# Shaping a minibinder against a double-headed protease inhibitor

The target is the double-headed protease inhibitor of the submandibular gland of placental mammals. The site in question spans a helix bearing methionine and leucine side chains, a short strand, and neighbouring loops with several charged residues.

Target sequence: ASPPEVNCSQYNRKGSGIACSKQLKPICGIDHKTYSNECMFCLLNQNKQFQIRKLYDDKCQIECTNYSAICTMEYFPLCGSDGKVYSNKCSFCNEVVKRRGTLFLAKYGQCK

Starting minibinder, 76 residues: MSEEERRLMEEFKELLRFLEFPKESLDERFVNEILKAESIEELFRIFRKYKDKLKKEDPESYDFFEFMFEQLERRR

A model of the two together, with the target as the first chain:
């Protein structure tokens, strides 16, 4: 089964200056970045070479940033969608960035 | 400023370009200053400069921009 789909076609009109509202209805993308609303999600991602899908309708539980390869040694395990356990958020987010949106959090903790 | 910070700053600015503002509004003036900033620290300085007036005159815009700056801080 796929993550929920977002209908971005209403926002991606060619030749129009589409503007987003300032309404806060945050969503979390599969890239683990929080978007202020669906319009912002769709317009920021309209030119990406890979599909960014919505994970859920809230701000992200795990917010990923552009991490360097240097991570703290903190242990707080996360189970990735690939079935692997990541030792901490930094490690997980570095892989999310490296894979460009093909890895997402399956659950906190071990993968069982 | 690192290359990662530059990318973060430019992505933040791109988000603001999706918003529409009435001509000569407080929002337009704020965003125009933001788009000219050359560092993430300057982005925060400009927000601090405008925040009280935004909060008083346009609470919805204040809430929206505050959320954006909160996410920017979480991503630094």
């Amino acid at each position: 089964a796929s993550p929920p789909e977002v209908n971005c076609s209403q926002y991606n009109r060619k030749g129009s200056g589409i503007a987003c509202s300032k309404q806060l209805k945050p969503i979390c993308g599969i890239d683990h970045k929080t978007y202020s609303n669906e319009c912002m999600f769709c317009l920021l991602n309209q030119n990406k070479q890979f599909q960014i899908r919505k994970l859920y309708d809230d701000k992200c539980q795990i917010e990923c940033t552009n991490y360097s390869a240097i991570c703290t040694m903190e242990y707080f395990p996360l189970c990735g969608s690939d079935g692997k356990v990541y030792s901490n958020k930094c490690s997980f987010c570095n892989e999310v960035v490296k894979r460009r949106g093909t890895l997402f959090l399956a659950k906190y903790g071990q993968c069982k | 400023m690192s290359e990662e910070e530059r990318r973060l700053m430019e992505e933040f600015k791109e988000l603001l370009r999706f918003l529409e503002f009435p001509k000569e509004s407080l929002d337009e003036r704020f965003v125009n200053e933001i788009l000219k900033a050359e560092s993430i620290e300057e982005l925060f300085r400009i927000f601090r400069k405008y925040k009280d007036k935004l909060k008083k005159e346009d609470p919805e815009s204040y809430d929206f921009f505050e959320f954006m700056f909160e996410q920017l801080e979480r991503r630094r």

Each mutant is made from the current lead, the best design so far, and compared with it; substitutions always refer to the binder. All structures and effects on binding are computed, reflecting a model's judgment of the interface rather than any measurement.

## Two salt bridges

Binder R75, in helix 4, forms a salt bridge with target E63, hydrogen-bonds to the backbone of T34 and rests against T65. What does R75Q do?

Result: Predicted binding is essentially unchanged, and the starting design remains the current lead. Glutamine hydrogen-bonds to target E63 and still touches T65, so a neutral polar group can apparently stand in for the charge.

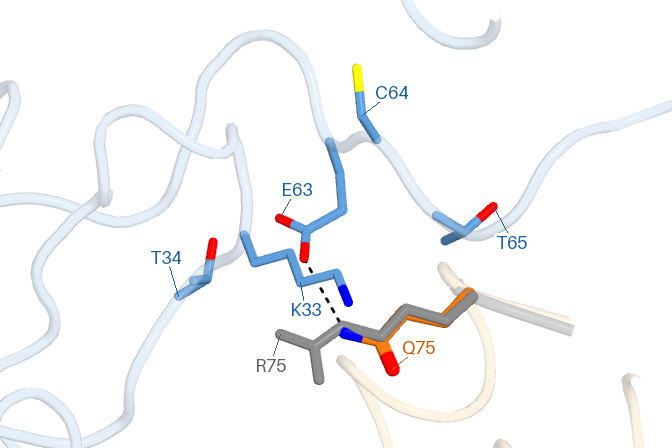
R75Q near target T34, E63 and T65, with the old side chain gray, the new one orange and target residues blue. Throughout, dashed lines are the polar contacts of just the one model drawn; the description keeps to bonds found in a majority of the models.

Binder D27, in helix 2, pairs with the positive charge of target K22. How does glutamine fare here, in D27Q?

Result: The mutant underperforms in silico and is dropped. The model cannot place it on the target with confidence, so its contacts are unknown. Losing the attraction to target K22 is the likely cause.

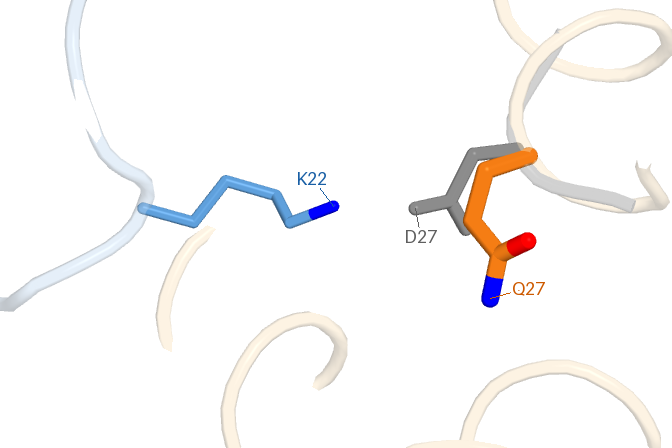
D27Q laid onto the current lead's pose, beside target K22.

## Side chains facing the target's helix and nearby loop

In helix 1, binder L15 lies against M40 and L44 of the target's helix. What follows when L15M exchanges one hydrophobic side chain for another?

Result: Predicted binding is much stronger, and this mutant becomes the current lead. Methionine touches the same two residues, while binder S61 loses a hydrogen bond to target K22, so the contacts do not explain the gain. Perhaps a longer, unbranched chain fits this surface more closely.

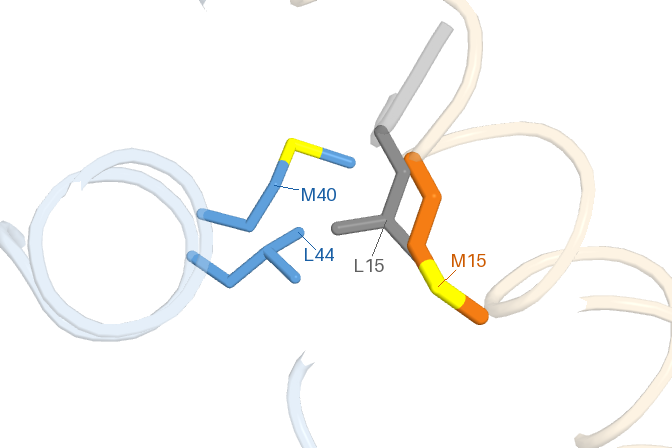
L15M with target M40 and L44.

Binder M68, in helix 4, only grazes target S36. What of the opposite exchange, M68L?

Result: This substitution is predicted to impair binding, so M68 stays. Leucine also just grazes target S36, but a salt bridge between binder E70 and target K59 disappears. The effect may be indirect, through the seating of helix 4.

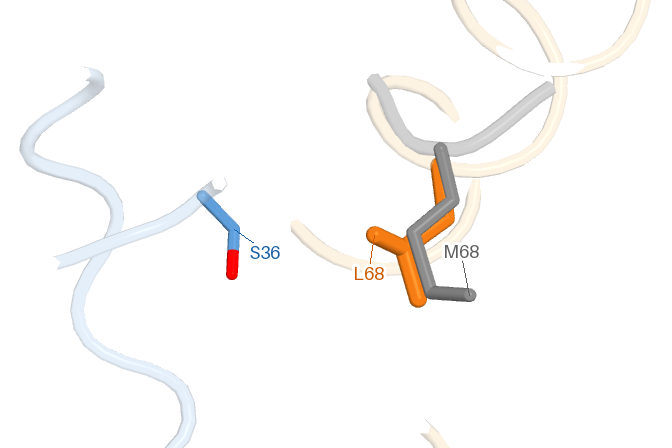
M68L with target S36.

## Along helix 1

Near the binder's N terminus, E4 makes only glancing contact with target Y67. Does reversing its charge with E4R matter?

Result: E4R is predicted to be tolerated, and the current lead stands. Arginine merely brushes target N66, and binder E60 gains contact with target K22. Position 4 seems too peripheral for its charge to count.

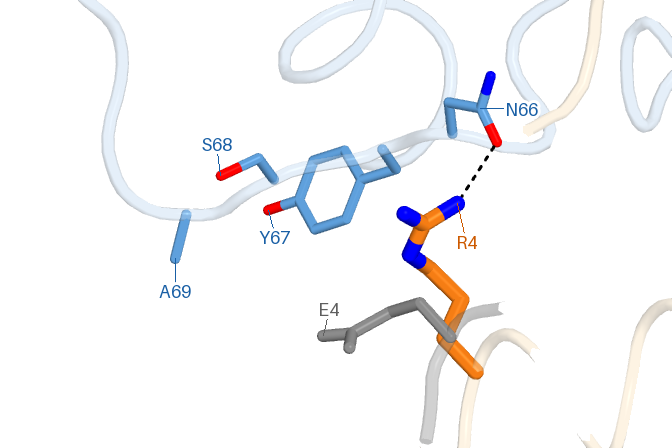
E4R near target N66 and Y67.

Two turns along, binder E11 forms a salt bridge with K33 on the target's strand. What happens with E11V?

Result: Predicted binding is sharply reduced, and E11 is kept. Valine finds no lasting partner, and the bridge from binder E70 to target K59 also goes. A short, uncharged side chain probably cannot reach across the gap, and valine's branching near the backbone also suits helices poorly.

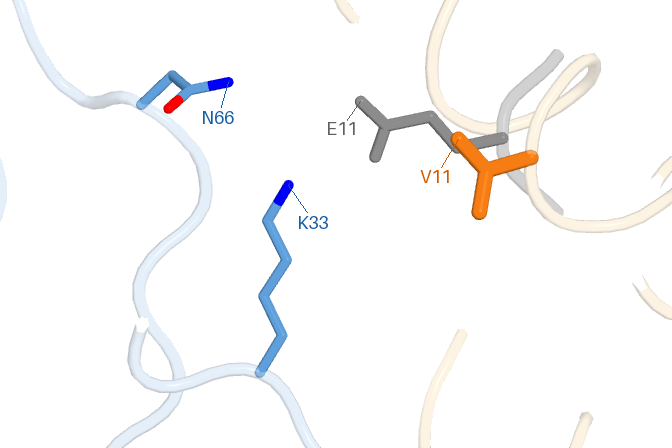
E11V with target K33 and N66.

At the end of helix 1, binder F18 contacts target M40, L43 and L44, while its backbone hydrogen-bonds to that of target C20. How does a smaller, more polar ring behave in F18H?

Result: The mutant outperforms the current lead in silico and replaces it. Histidine keeps the backbone bond and, of the three helix contacts, only L43. Elsewhere, binder E20 gains a salt bridge with target R13, binder L19 meets target K22, and binder E11 meets target L44. Binder E70 and R74 lose polar links to target K59, C60 and E63. Histidine may let the adjoining binder loop settle more favorably, outweighing those losses.

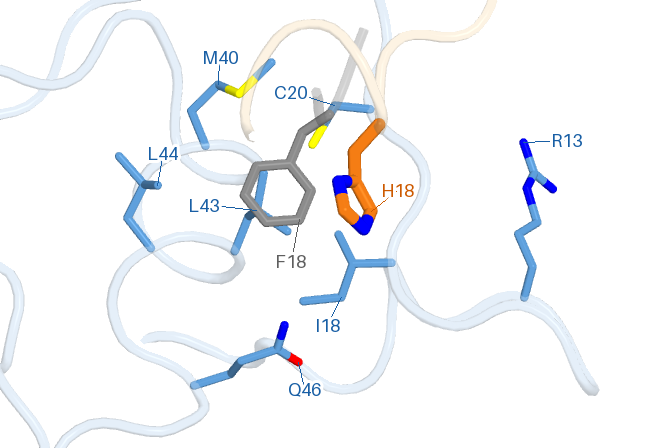
F18H among target R13, C20, M40, L43 and L44.

## The two ends of the binder

In this new setting, binder E4 has no consistent contact with the target. What does E4R do now?

Result: Again predicted binding is about the same, and the substitution is not adopted. Arginine does hydrogen-bond to target N66, but a bond at the rim, in competition with water, is probably worth little.

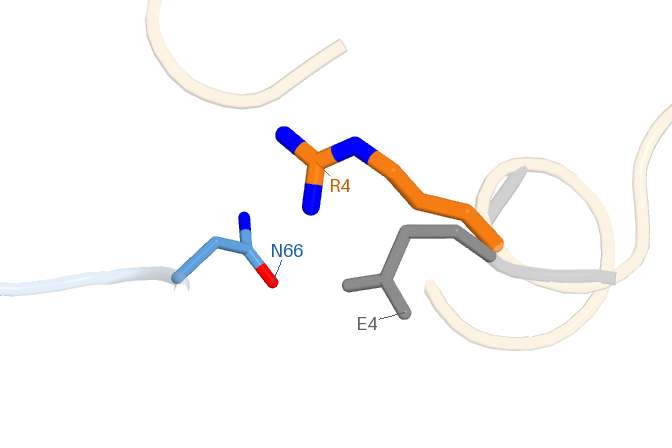
E4R with target N66.

At the other end, binder R75 hydrogen-bonds to the backbone of target T34 and leans on T65. How does R75L compare?

Result: Predicted binding is weaker, so arginine remains. Leucine keeps only the contact with target T65. Glutamine also gives up the T34 bond, yet is tolerated in the starting design, where it bonds to target E63. Together they suggest that this position needs some polar interaction.

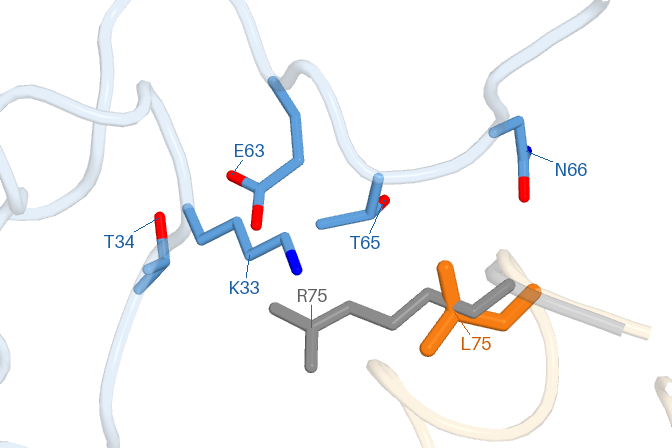
R75L near target T34, E63 and T65.

## Helix 1 and the loop beyond it

Binder E14 scarcely reaches target L43. What comes of the charge reversal E14K?

Result: E14K is predicted to improve binding and is carried forward into the current lead. Lysine now lies against target L43. No new salt bridge appears, so the gain plausibly comes from its long hydrocarbon stem, though a broader effect of charge is also possible.

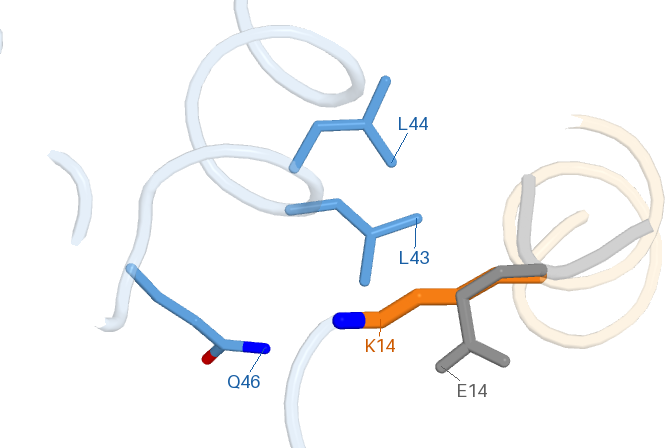
E14K with target L43, L44 and Q46.

Binder L19, in the loop after helix 1, touches both target K22 and M40. With a lysine and a methionine as neighbours, what does L19E do?

Result: It is predicted to be severely damaging and is discarded. No reliable bound arrangement emerges. The likely problem is that burying a carboxylate against target M40 costs more than pairing with K22 could repay.

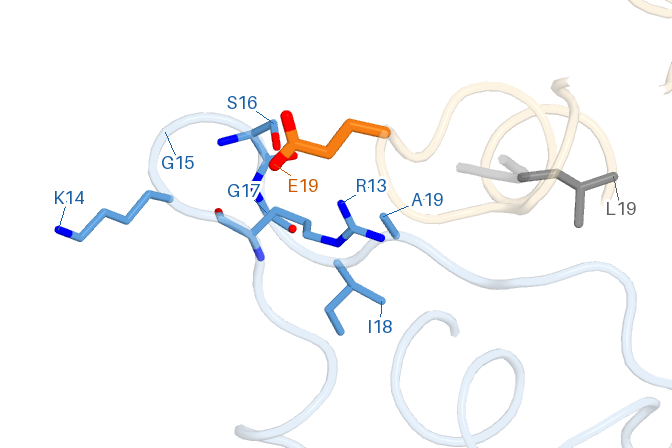
L19E laid onto the current lead's pose, with the target loop from R13 to A19.

Binder H18 touches target L43 and shares a backbone hydrogen bond with target C20. What if H18M replaces the ring with a flexible chain?

Result: The mutant underperforms by a wide margin in silico, and histidine stays. Methionine preserves both contacts, but its neighbours shift: binder K14 moves from target L43 to L44, and binder E20 loses its bridge to target R13 and its packing against C20. New contacts from binder L19 and S61 apparently do not compensate.

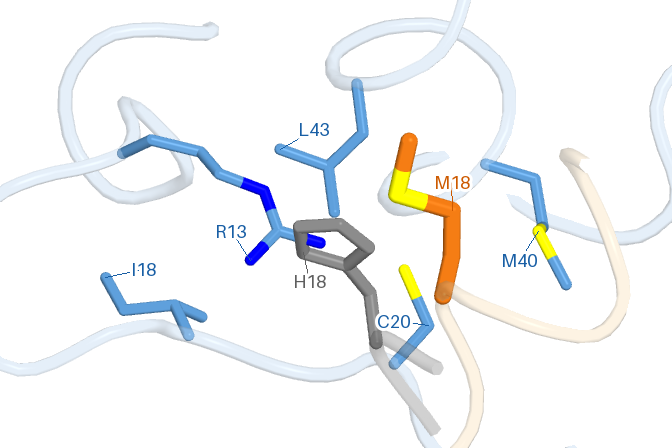
H18M with target R13, C20, M40 and L43.

Binder M15 sits against target M40 and L44. Now that positions 14 and 18 have changed, what does the reversion M15L do?

Result: Predicted binding is much weaker, so methionine is retained. Leucine touches the same pair, while packing against target C20 passes from binder E20 to L19. That small shift hardly explains so large an effect, but methionine is preferred in both backgrounds, which points to side-chain shape.

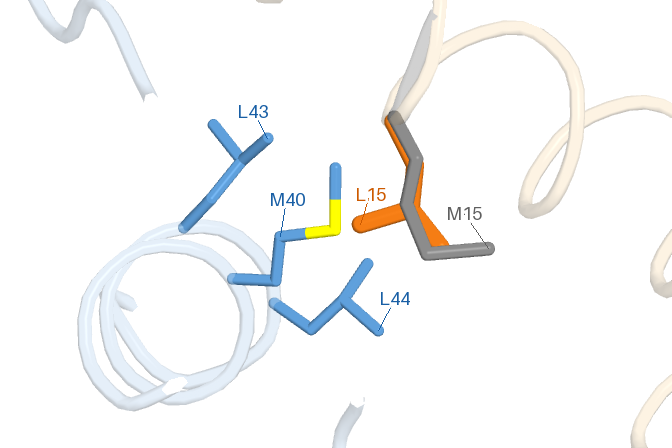
M15L with target M40, L43 and L44.

Consider binder H18 again, against target L43 and backbone-bonded to C20. Tryptophan, like histidine, has a ring NH, so how does H18W fare?

Result: Predicted binding is greatly reduced, and the current lead is unchanged. The model finds no trustworthy placement for this mutant, so we can only suppose that the double ring is too bulky here.

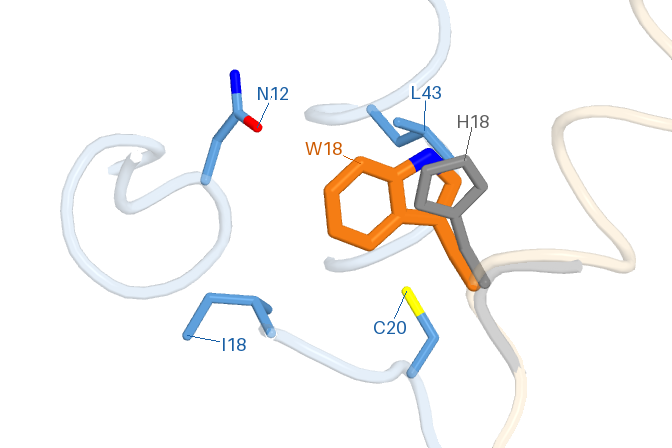
H18W laid onto the current lead's pose, near target N12, I18, C20 and L43.

## Ring positions on helices 4 and 1

Binder F67, in helix 4, spreads across target L24, P26, T34, S36 and K59. What is the effect of F67L?

Result: The substitution is predicted to impair binding and is set aside. Leucine still meets target L24, P26 and S36, but not T34 or K59. Binder F64 loses target Q23 and binder R75 loses its bridge to target E63, although binder R74 gains a hydrogen bond with target T65. This broad patch seems to need the reach of the ring.

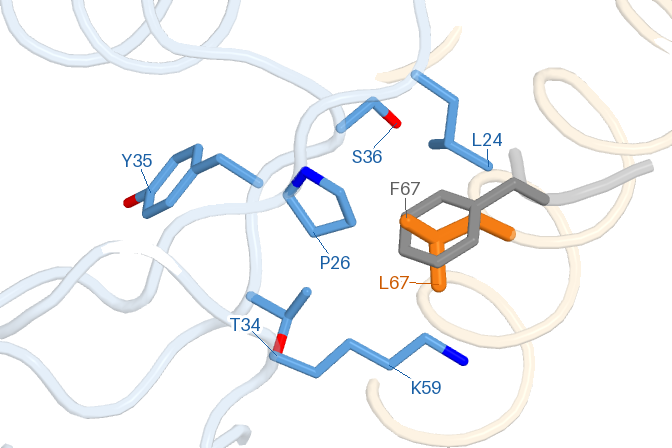
F67L with target L24, P26, T34, S36 and K59.

Binder H18, backbone-bonded to target C20, touches only L43 on the target's hydrophobic helix. What does a branched aliphatic residue do there, in H18L?

Result: The mutant underperforms heavily in silico, leaving histidine in place. Leucine keeps the backbone bond and reaches target M40, L43 and L44, as phenylalanine does. However, binder K14 slips from target L43 to L44, and salt bridges vanish between binder E20 and target R13 and between binder D58 and target K22. Extra hydrophobic contact here seems to come at the neighbours' expense.

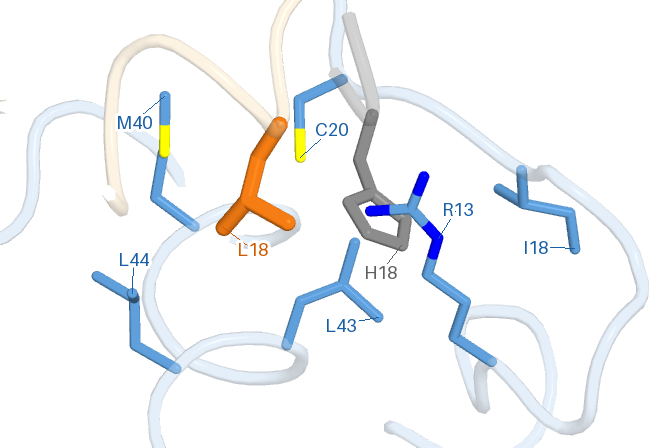
H18L among target R13, C20, M40, L43 and L44.

## The whole interface

The best design carries L15M, F18H and E14K, and its predicted binding is far stronger than that of the starting design.

Final sequence: MSEEERRLMEEFKKMLRHLEFPKESLDERFVNEILKAESIEELFRIFRKYKDKLKKEDPESYDFFEFMFEQLERRR

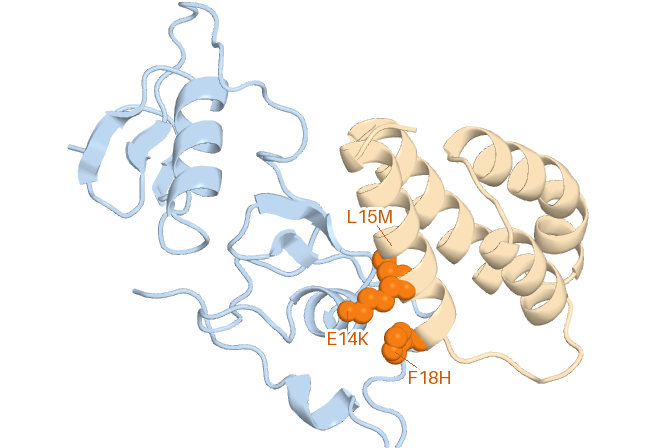
The final complex, with the target pale blue, the binder pale orange and the E14K, L15M and F18H side chains as orange spheres.

So what does this target want? Against its helix of M40, L43 and L44, the predictions favor lysine at binder position 14, methionine at 15 and histidine at 18. Histidine is preferred to every more hydrophobic residue tried, possibly because it lets binder E20 pair with target R13 while the backbone stays bonded to target C20.

Around target K22, the modelled interface uses the binder's acidic D27 and D58 alongside its hydrophobic L19 and F64. Across target L24, P26 and T34, the predictions favor a broad ring at binder position 67. They also favor a side chain that can hydrogen-bond at 75, and are indifferent to charge reversal at 4.

They argue against a negative charge at binder position 19, neutralizing 27, valine in place of glutamate at 11, and leucine at 15, 18, 67, 68 or 75. Even on this target's hydrophobic patches, shape and the effect on neighbouring contacts appear to matter more than hydrophobicity alone.